Side-chain swaps in a nanobody against a TlpA family protein

The target, a TlpA disulfide reductase family protein from Achromobacter: NPPPPPLVLPDLSGREQKLAAWRGNVVIVSFWATWCDPCRDEIPLMSAMAKRHREEGLRLVAVNVGEALGKITTFLAKWPVAGTVLHDRNSTVSKKWDAVGLPANYLVDRGGSIRHWHLGALDWKAANVTSVVTRMLRA

The starting nanobody, numbered sequentially along the chain: QVQLVESGGGLVQAGGSLRLSCAASGIDFDDLSMAWYRQDPGKQRALVARISLTGWARYDDSVKGRFTISRDNAKNTVHLQMNSLKPEDTAVYYCNAVTFLRGDNYWGQGTQVTVSS

Every structure and binding outcome here was computed, and none was measured.

Variant 1. With S to E at position 33 and L to P at position 53, predicted affinity fell sharply. In CDR1, the binder's S33 had hydrogen-bonded to target D98 and rested against V100, while its L53, in CDR2, only grazed them. No reliable pose emerged. Glutamate may have repelled D98, or proline may have distorted the loop.

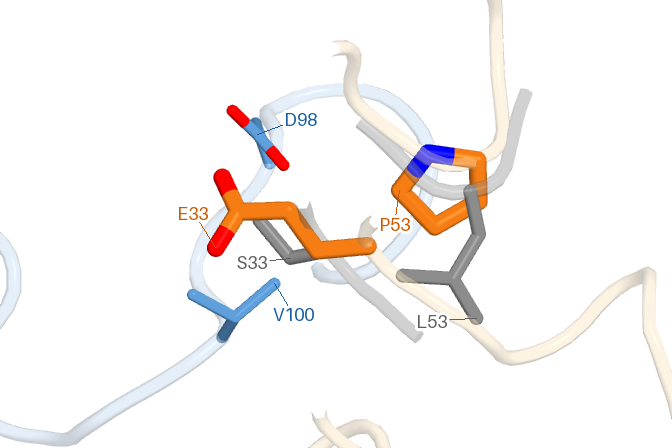
S to E at position 33 and L to P at position 53 near target D98 and V100, with old side chains gray, new ones orange and target residues blue. Here and below, any dashes link polar atoms that lie close in one sampled model; the text counts only contacts that most of the models share.

Variant 2. S to G at position 33 with R to V at position 58 greatly weakened modelled binding. The binder's R58, in CDR2, had lain against target W117 and formed a salt bridge with D98. The complex could not be placed confidently, perhaps because both polar links to D98 were removed together.

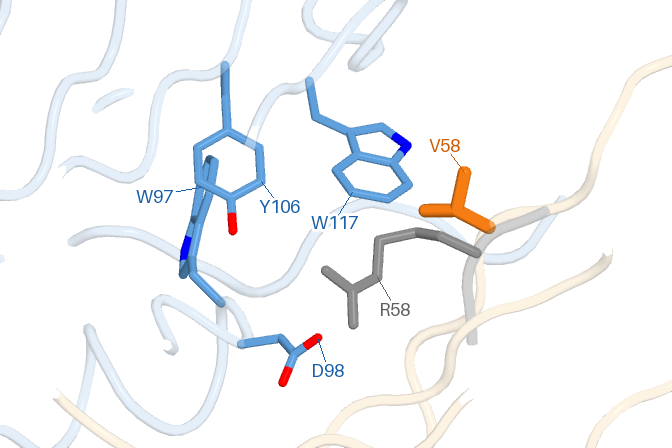
R to V at position 58, with target W97, D98, Y106 and W117.

Variant 3. Carrying R to P at position 50 and I to M at position 51, the binder was predicted to trail the incumbent, still the starting design, by far. Its R50, in CDR2, had covered target W117 and L119, while I51 only brushed D98. No dependable pose remained; proline plausibly sacrificed both arginine's reach and the local backbone shape.

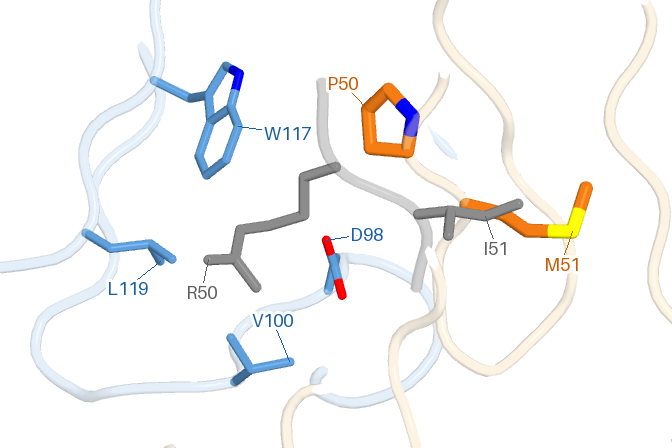
R to P at position 50 and I to M at position 51, with target D98, V100, W117 and L119.

Variant 4. With T to E at position 99 and F to M at position 100, both in CDR3, the target was predicted to be held more weakly. The binder's F100 had spanned target S91, S94, K95 and V100; methionine kept only K95 and V100, suggesting that a ring filled this patch better. Glutamate lost threonine's faint touch on V100, and the binder's S33 and L101 lost packing against target V100 and V65, respectively.

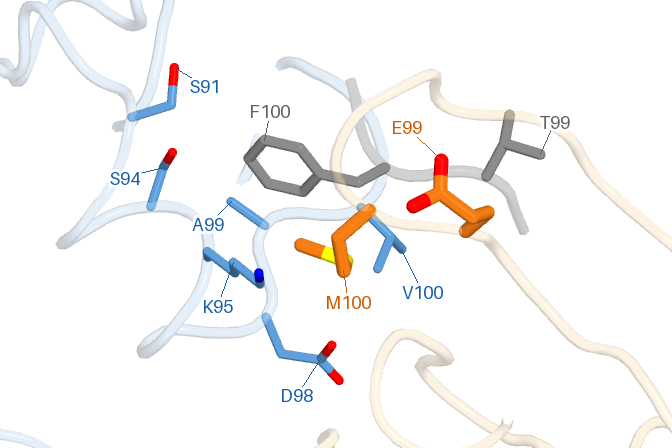
F to M at position 100 and T to E at position 99, with target S91, S94, K95 and V100.

Variant 5. L to Y at position 53 with R to K at position 102 was expected to improve binding. The new tyrosine lay against K95 in a target helix, as aromatic rings often do along lysine's hydrocarbon stem. The binder's D31 gained a salt bridge to that lysine, and its W56 reached target D98. Position 102 made no lasting contact either way, so tyrosine seemed the likelier cause. This pair became the incumbent.

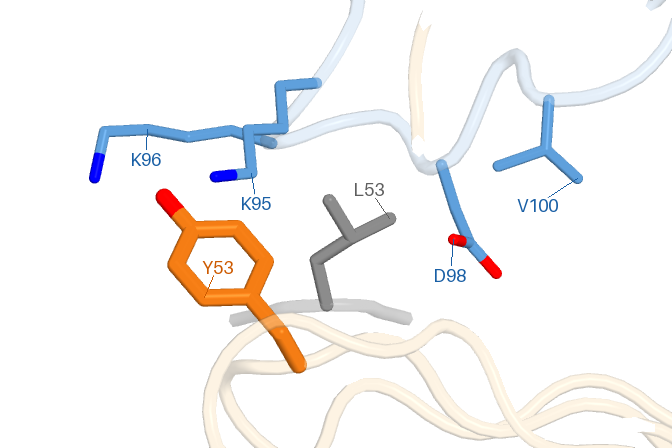
L to Y at position 53, with target K95, K96, D98 and V100.

Variant 6. S to R at position 52 with L to V at position 101 came out as strongly affinity-lowering in the prediction. The binder's S52, in CDR2, had sat against target D98, while its L101 now only skimmed V65 and S91. No convincing pose was found. Despite its complementary charge, arginine may have been too large.

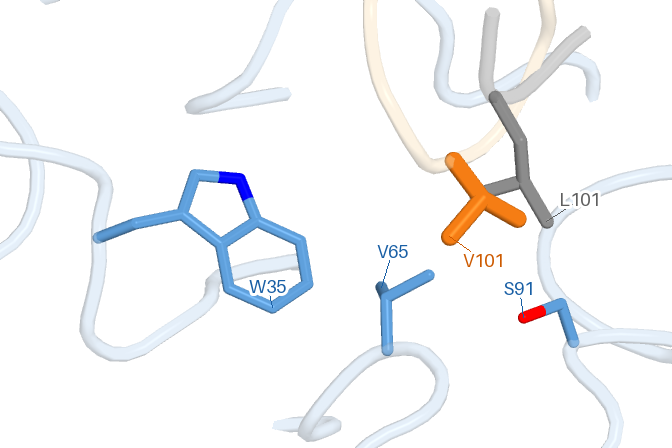
L to V at position 101, with target W35, V65 and S91.

Variant 7. With D to N at position 28 and Y to L at position 53, predicted affinity fell. Position 28, in CDR1, had no stable contact before or after. Leucine still met target K95, but the binder's D31 lost its bridge to that lysine, its W56 left D98 and its R50 left L119. Tyrosine apparently supported the surrounding contacts.

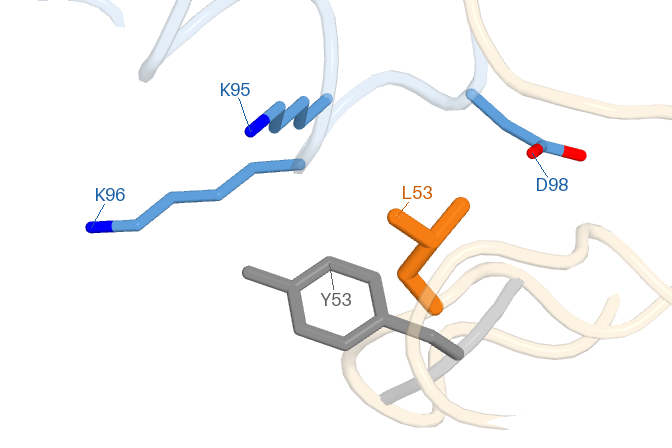
Y to L at position 53, with target K95, K96 and D98.

Variant 8. S to K at position 33 with Y to F at position 59 severely weakened modelled binding, leaving no trustworthy pose. The binder's Y59 had only grazed target W117, so suspicion fell on losing S33's hydrogen bond to D98. Acid, glycine and base had now all fared poorly there, though never alone, suggesting a need for a small hydroxyl side chain.

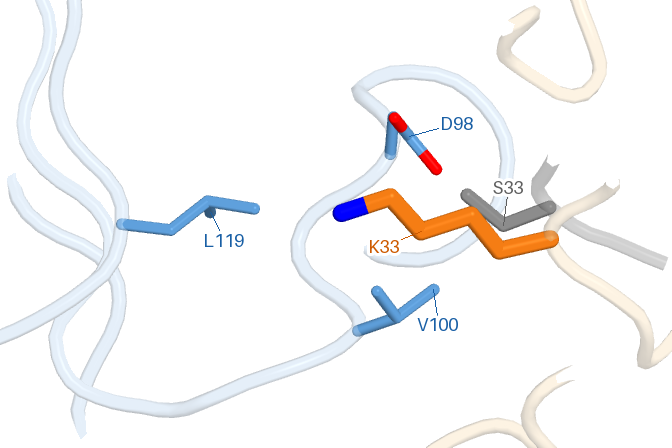
S to K at position 33, with target D98, V100 and L119.

Variant 9. Carrying R to Q at position 58 and F to E at position 100, the binder was predicted to fall far short of the incumbent. Glutamine gave up the charge paired with target D98, and glutamate replaced the ring covering target S91, S94, K95, A99 and V100. Either could explain why the pose became uncertain.

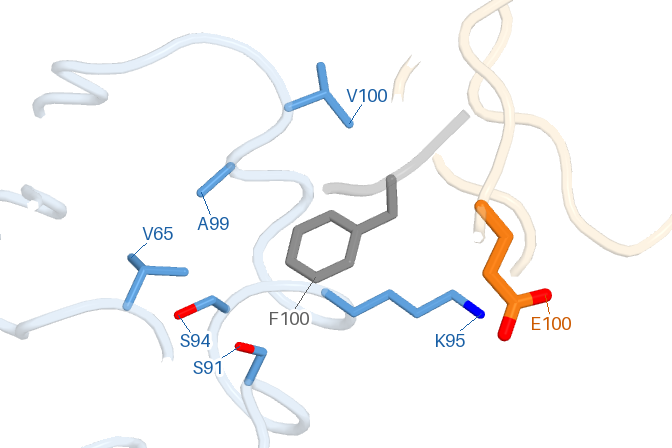
F to E at position 100, laid onto the earlier design's pose, with target S94, K95, A99 and V100.

Variant 10. With S to R at position 52 and L to Y at position 101, the predicted hold on the target was much weaker. Again there was no reliable pose. The same result with either valine or tyrosine at binder position 101 pointed toward the shared arginine crowding target D98, without proving it.

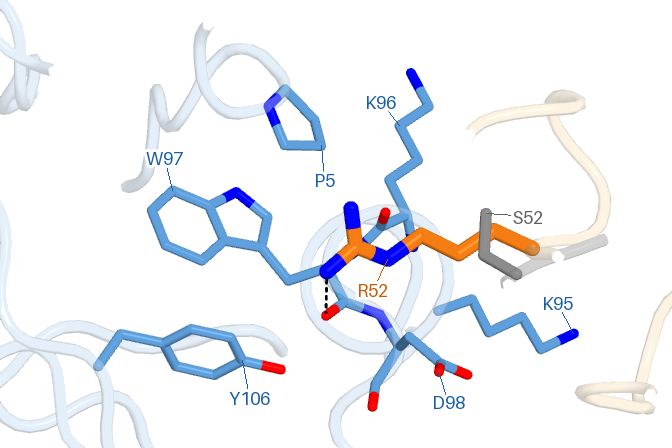
S to R at position 52, with target K95, K96, W97 and D98.

Variant 11. A to G at position 57 in CDR2, with D to N at position 104 in CDR3, was expected to improve binding. Alanine had brushed target P2, and neither new residue made a lasting contact. However, the binder's L101 gained a backbone-to-backbone hydrogen bond with target V100, so the benefit may have come indirectly, through loop positioning. Both swaps joined the incumbent.

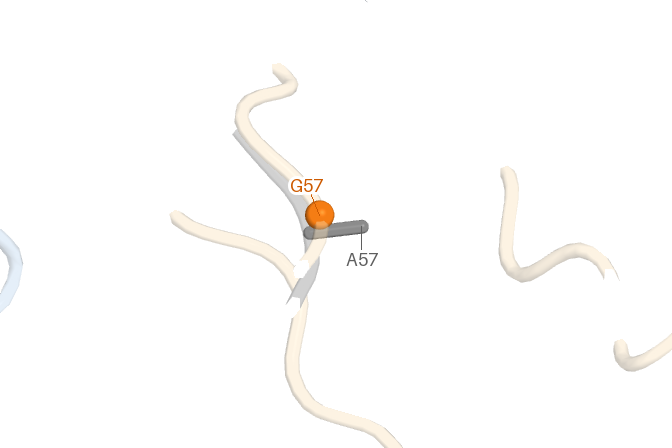
A to G at position 57, with no target residue close enough to draw.

Variant 12. D to N at position 28 with T to I at position 99 was predicted to be affinity-enhancing. Asparagine made no steady contact, and isoleucine, like threonine, only grazed target V100. The binder's R50 gained packing against target D98, but the contacts explained little else. Both swaps were carried forward.

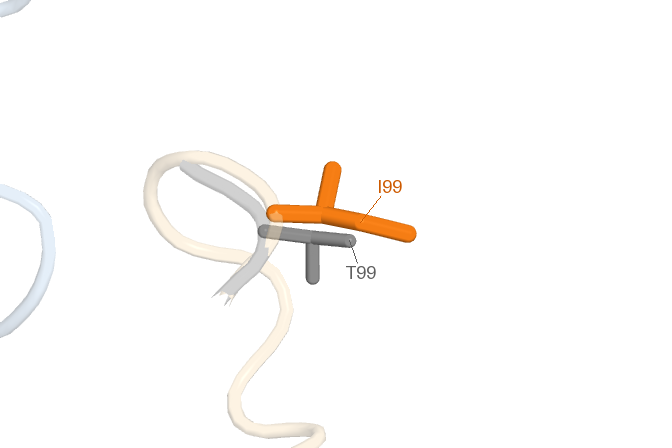
T to I at position 99, with no target residue close enough to draw.

Variant 13. With S to G at position 52 and Y to F at position 53, predicted affinity fell. Glycine scarcely reached target D98. Tyrosine had by then covered target K95 and K96; phenylalanine met K95 and V100 instead, and the binder's D31 lost its salt bridge. Either missing hydroxyl could have mattered.

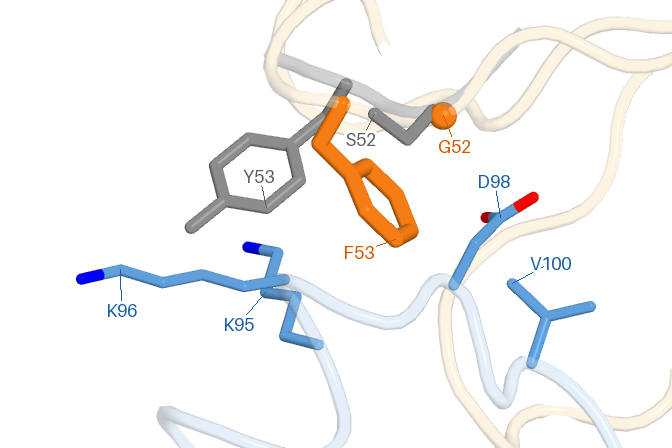
Y to F at position 53 and S to G at position 52, with target K95, K96, D98 and V100.

Variant 14. I to L at position 99 with L to I at position 101 weakened modelled binding. The binder's L101 had lain along target V100, G101 and L102. Isoleucine met W35, V65 and L102 instead and lost the backbone hydrogen bond, while position 99 drifted off target V100. With composition unchanged, side-chain branching apparently mattered.

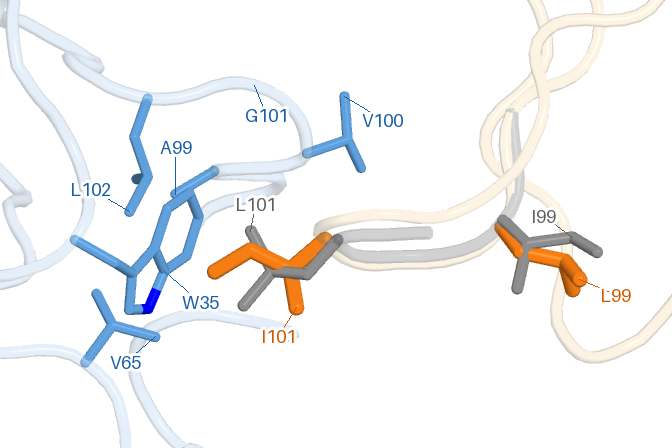
L to I at position 101 and I to L at position 99, with target W35, V65, V100 and L102.

Variant 15. Carrying V to Y at position 98 and F to W at position 100, the binder was predicted to lag far behind the incumbent. Both larger CDR3 residues still met target V100, as R50 now did, but tryptophan missed S91. The binder's L101 lost its backbone bond and its contact with target L102, suggesting that the extra bulk displaced the loop.

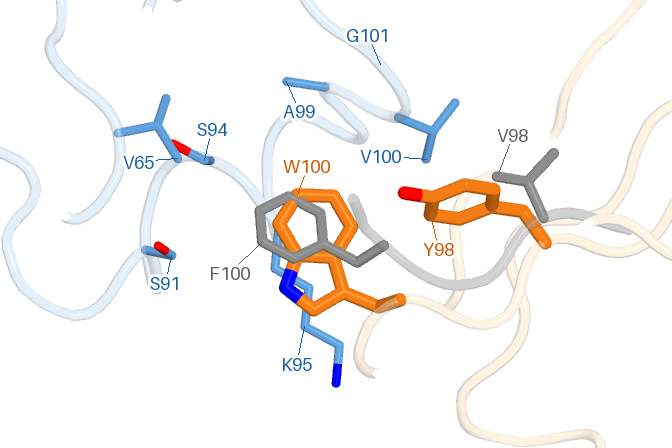
F to W at position 100 and V to Y at position 98, with target S91, S94, K95 and V100.

Variant 16. With Y to L at position 53 and R to L at position 58, the target was predicted to be held more weakly. The binder's L58 kept target W117 but lost D98, and its L53 kept K95 but lost K96. The D31 bridge and W56's contact with target D98 also disappeared. The binder's R50 now bridged to D98 and its F100 reached V65, apparently without compensating.

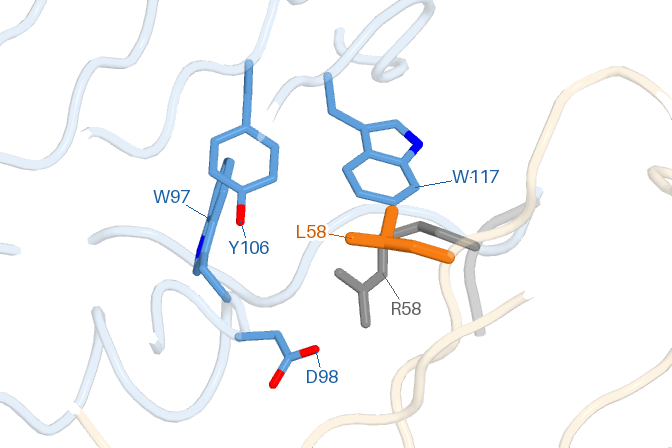
R to L at position 58, with target W97, D98, Y106 and W117.

The best design was variant 12, predicted to bind far better than the start. It carried N28, Y53, G57, I99, K102 and N104: QVQLVESGGGLVQAGGSLRLSCAASGINFDDLSMAWYRQDPGKQRALVARISYTGWGRYDDSVKGRFTISRDNAKNTVHLQMNSLKPEDTAVYYCNAVIFLKGNNYWGQGTQVTVSS

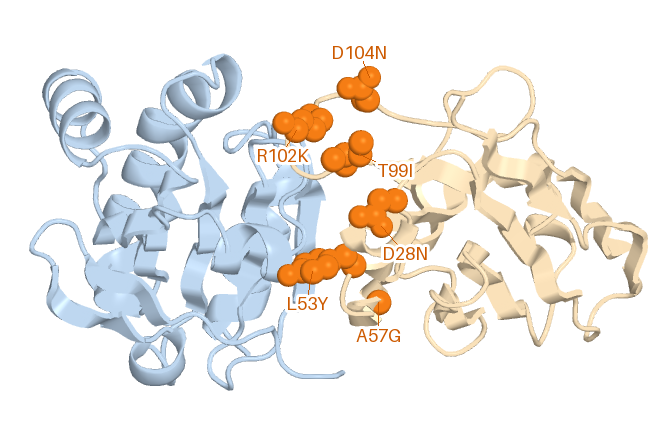
The whole final complex, with the target pale blue, the binder pale orange and side chains differing from the start as orange spheres.

Since swaps came in pairs, individual preferences remained inferences. Around target D98, the predictions favored small serines at binder positions 33 and 52 and arginines at 50 and 58. Target K95 was best served by the binder's acidic D31 together with Y53. The binder's W56, never varied, covered target P5, W97, D98, Y106 and I114, while its framework L47 met W117.

Along the target loop around V100, the predictions favored a compact valine at binder position 98, phenylalanine at 100 and leucine at 101, with its backbone hydrogen bond intact. They disfavored long charged residues at 33 or 52, prolines in CDR2, losing the charge at 58, and extra bulk at 98 and 100.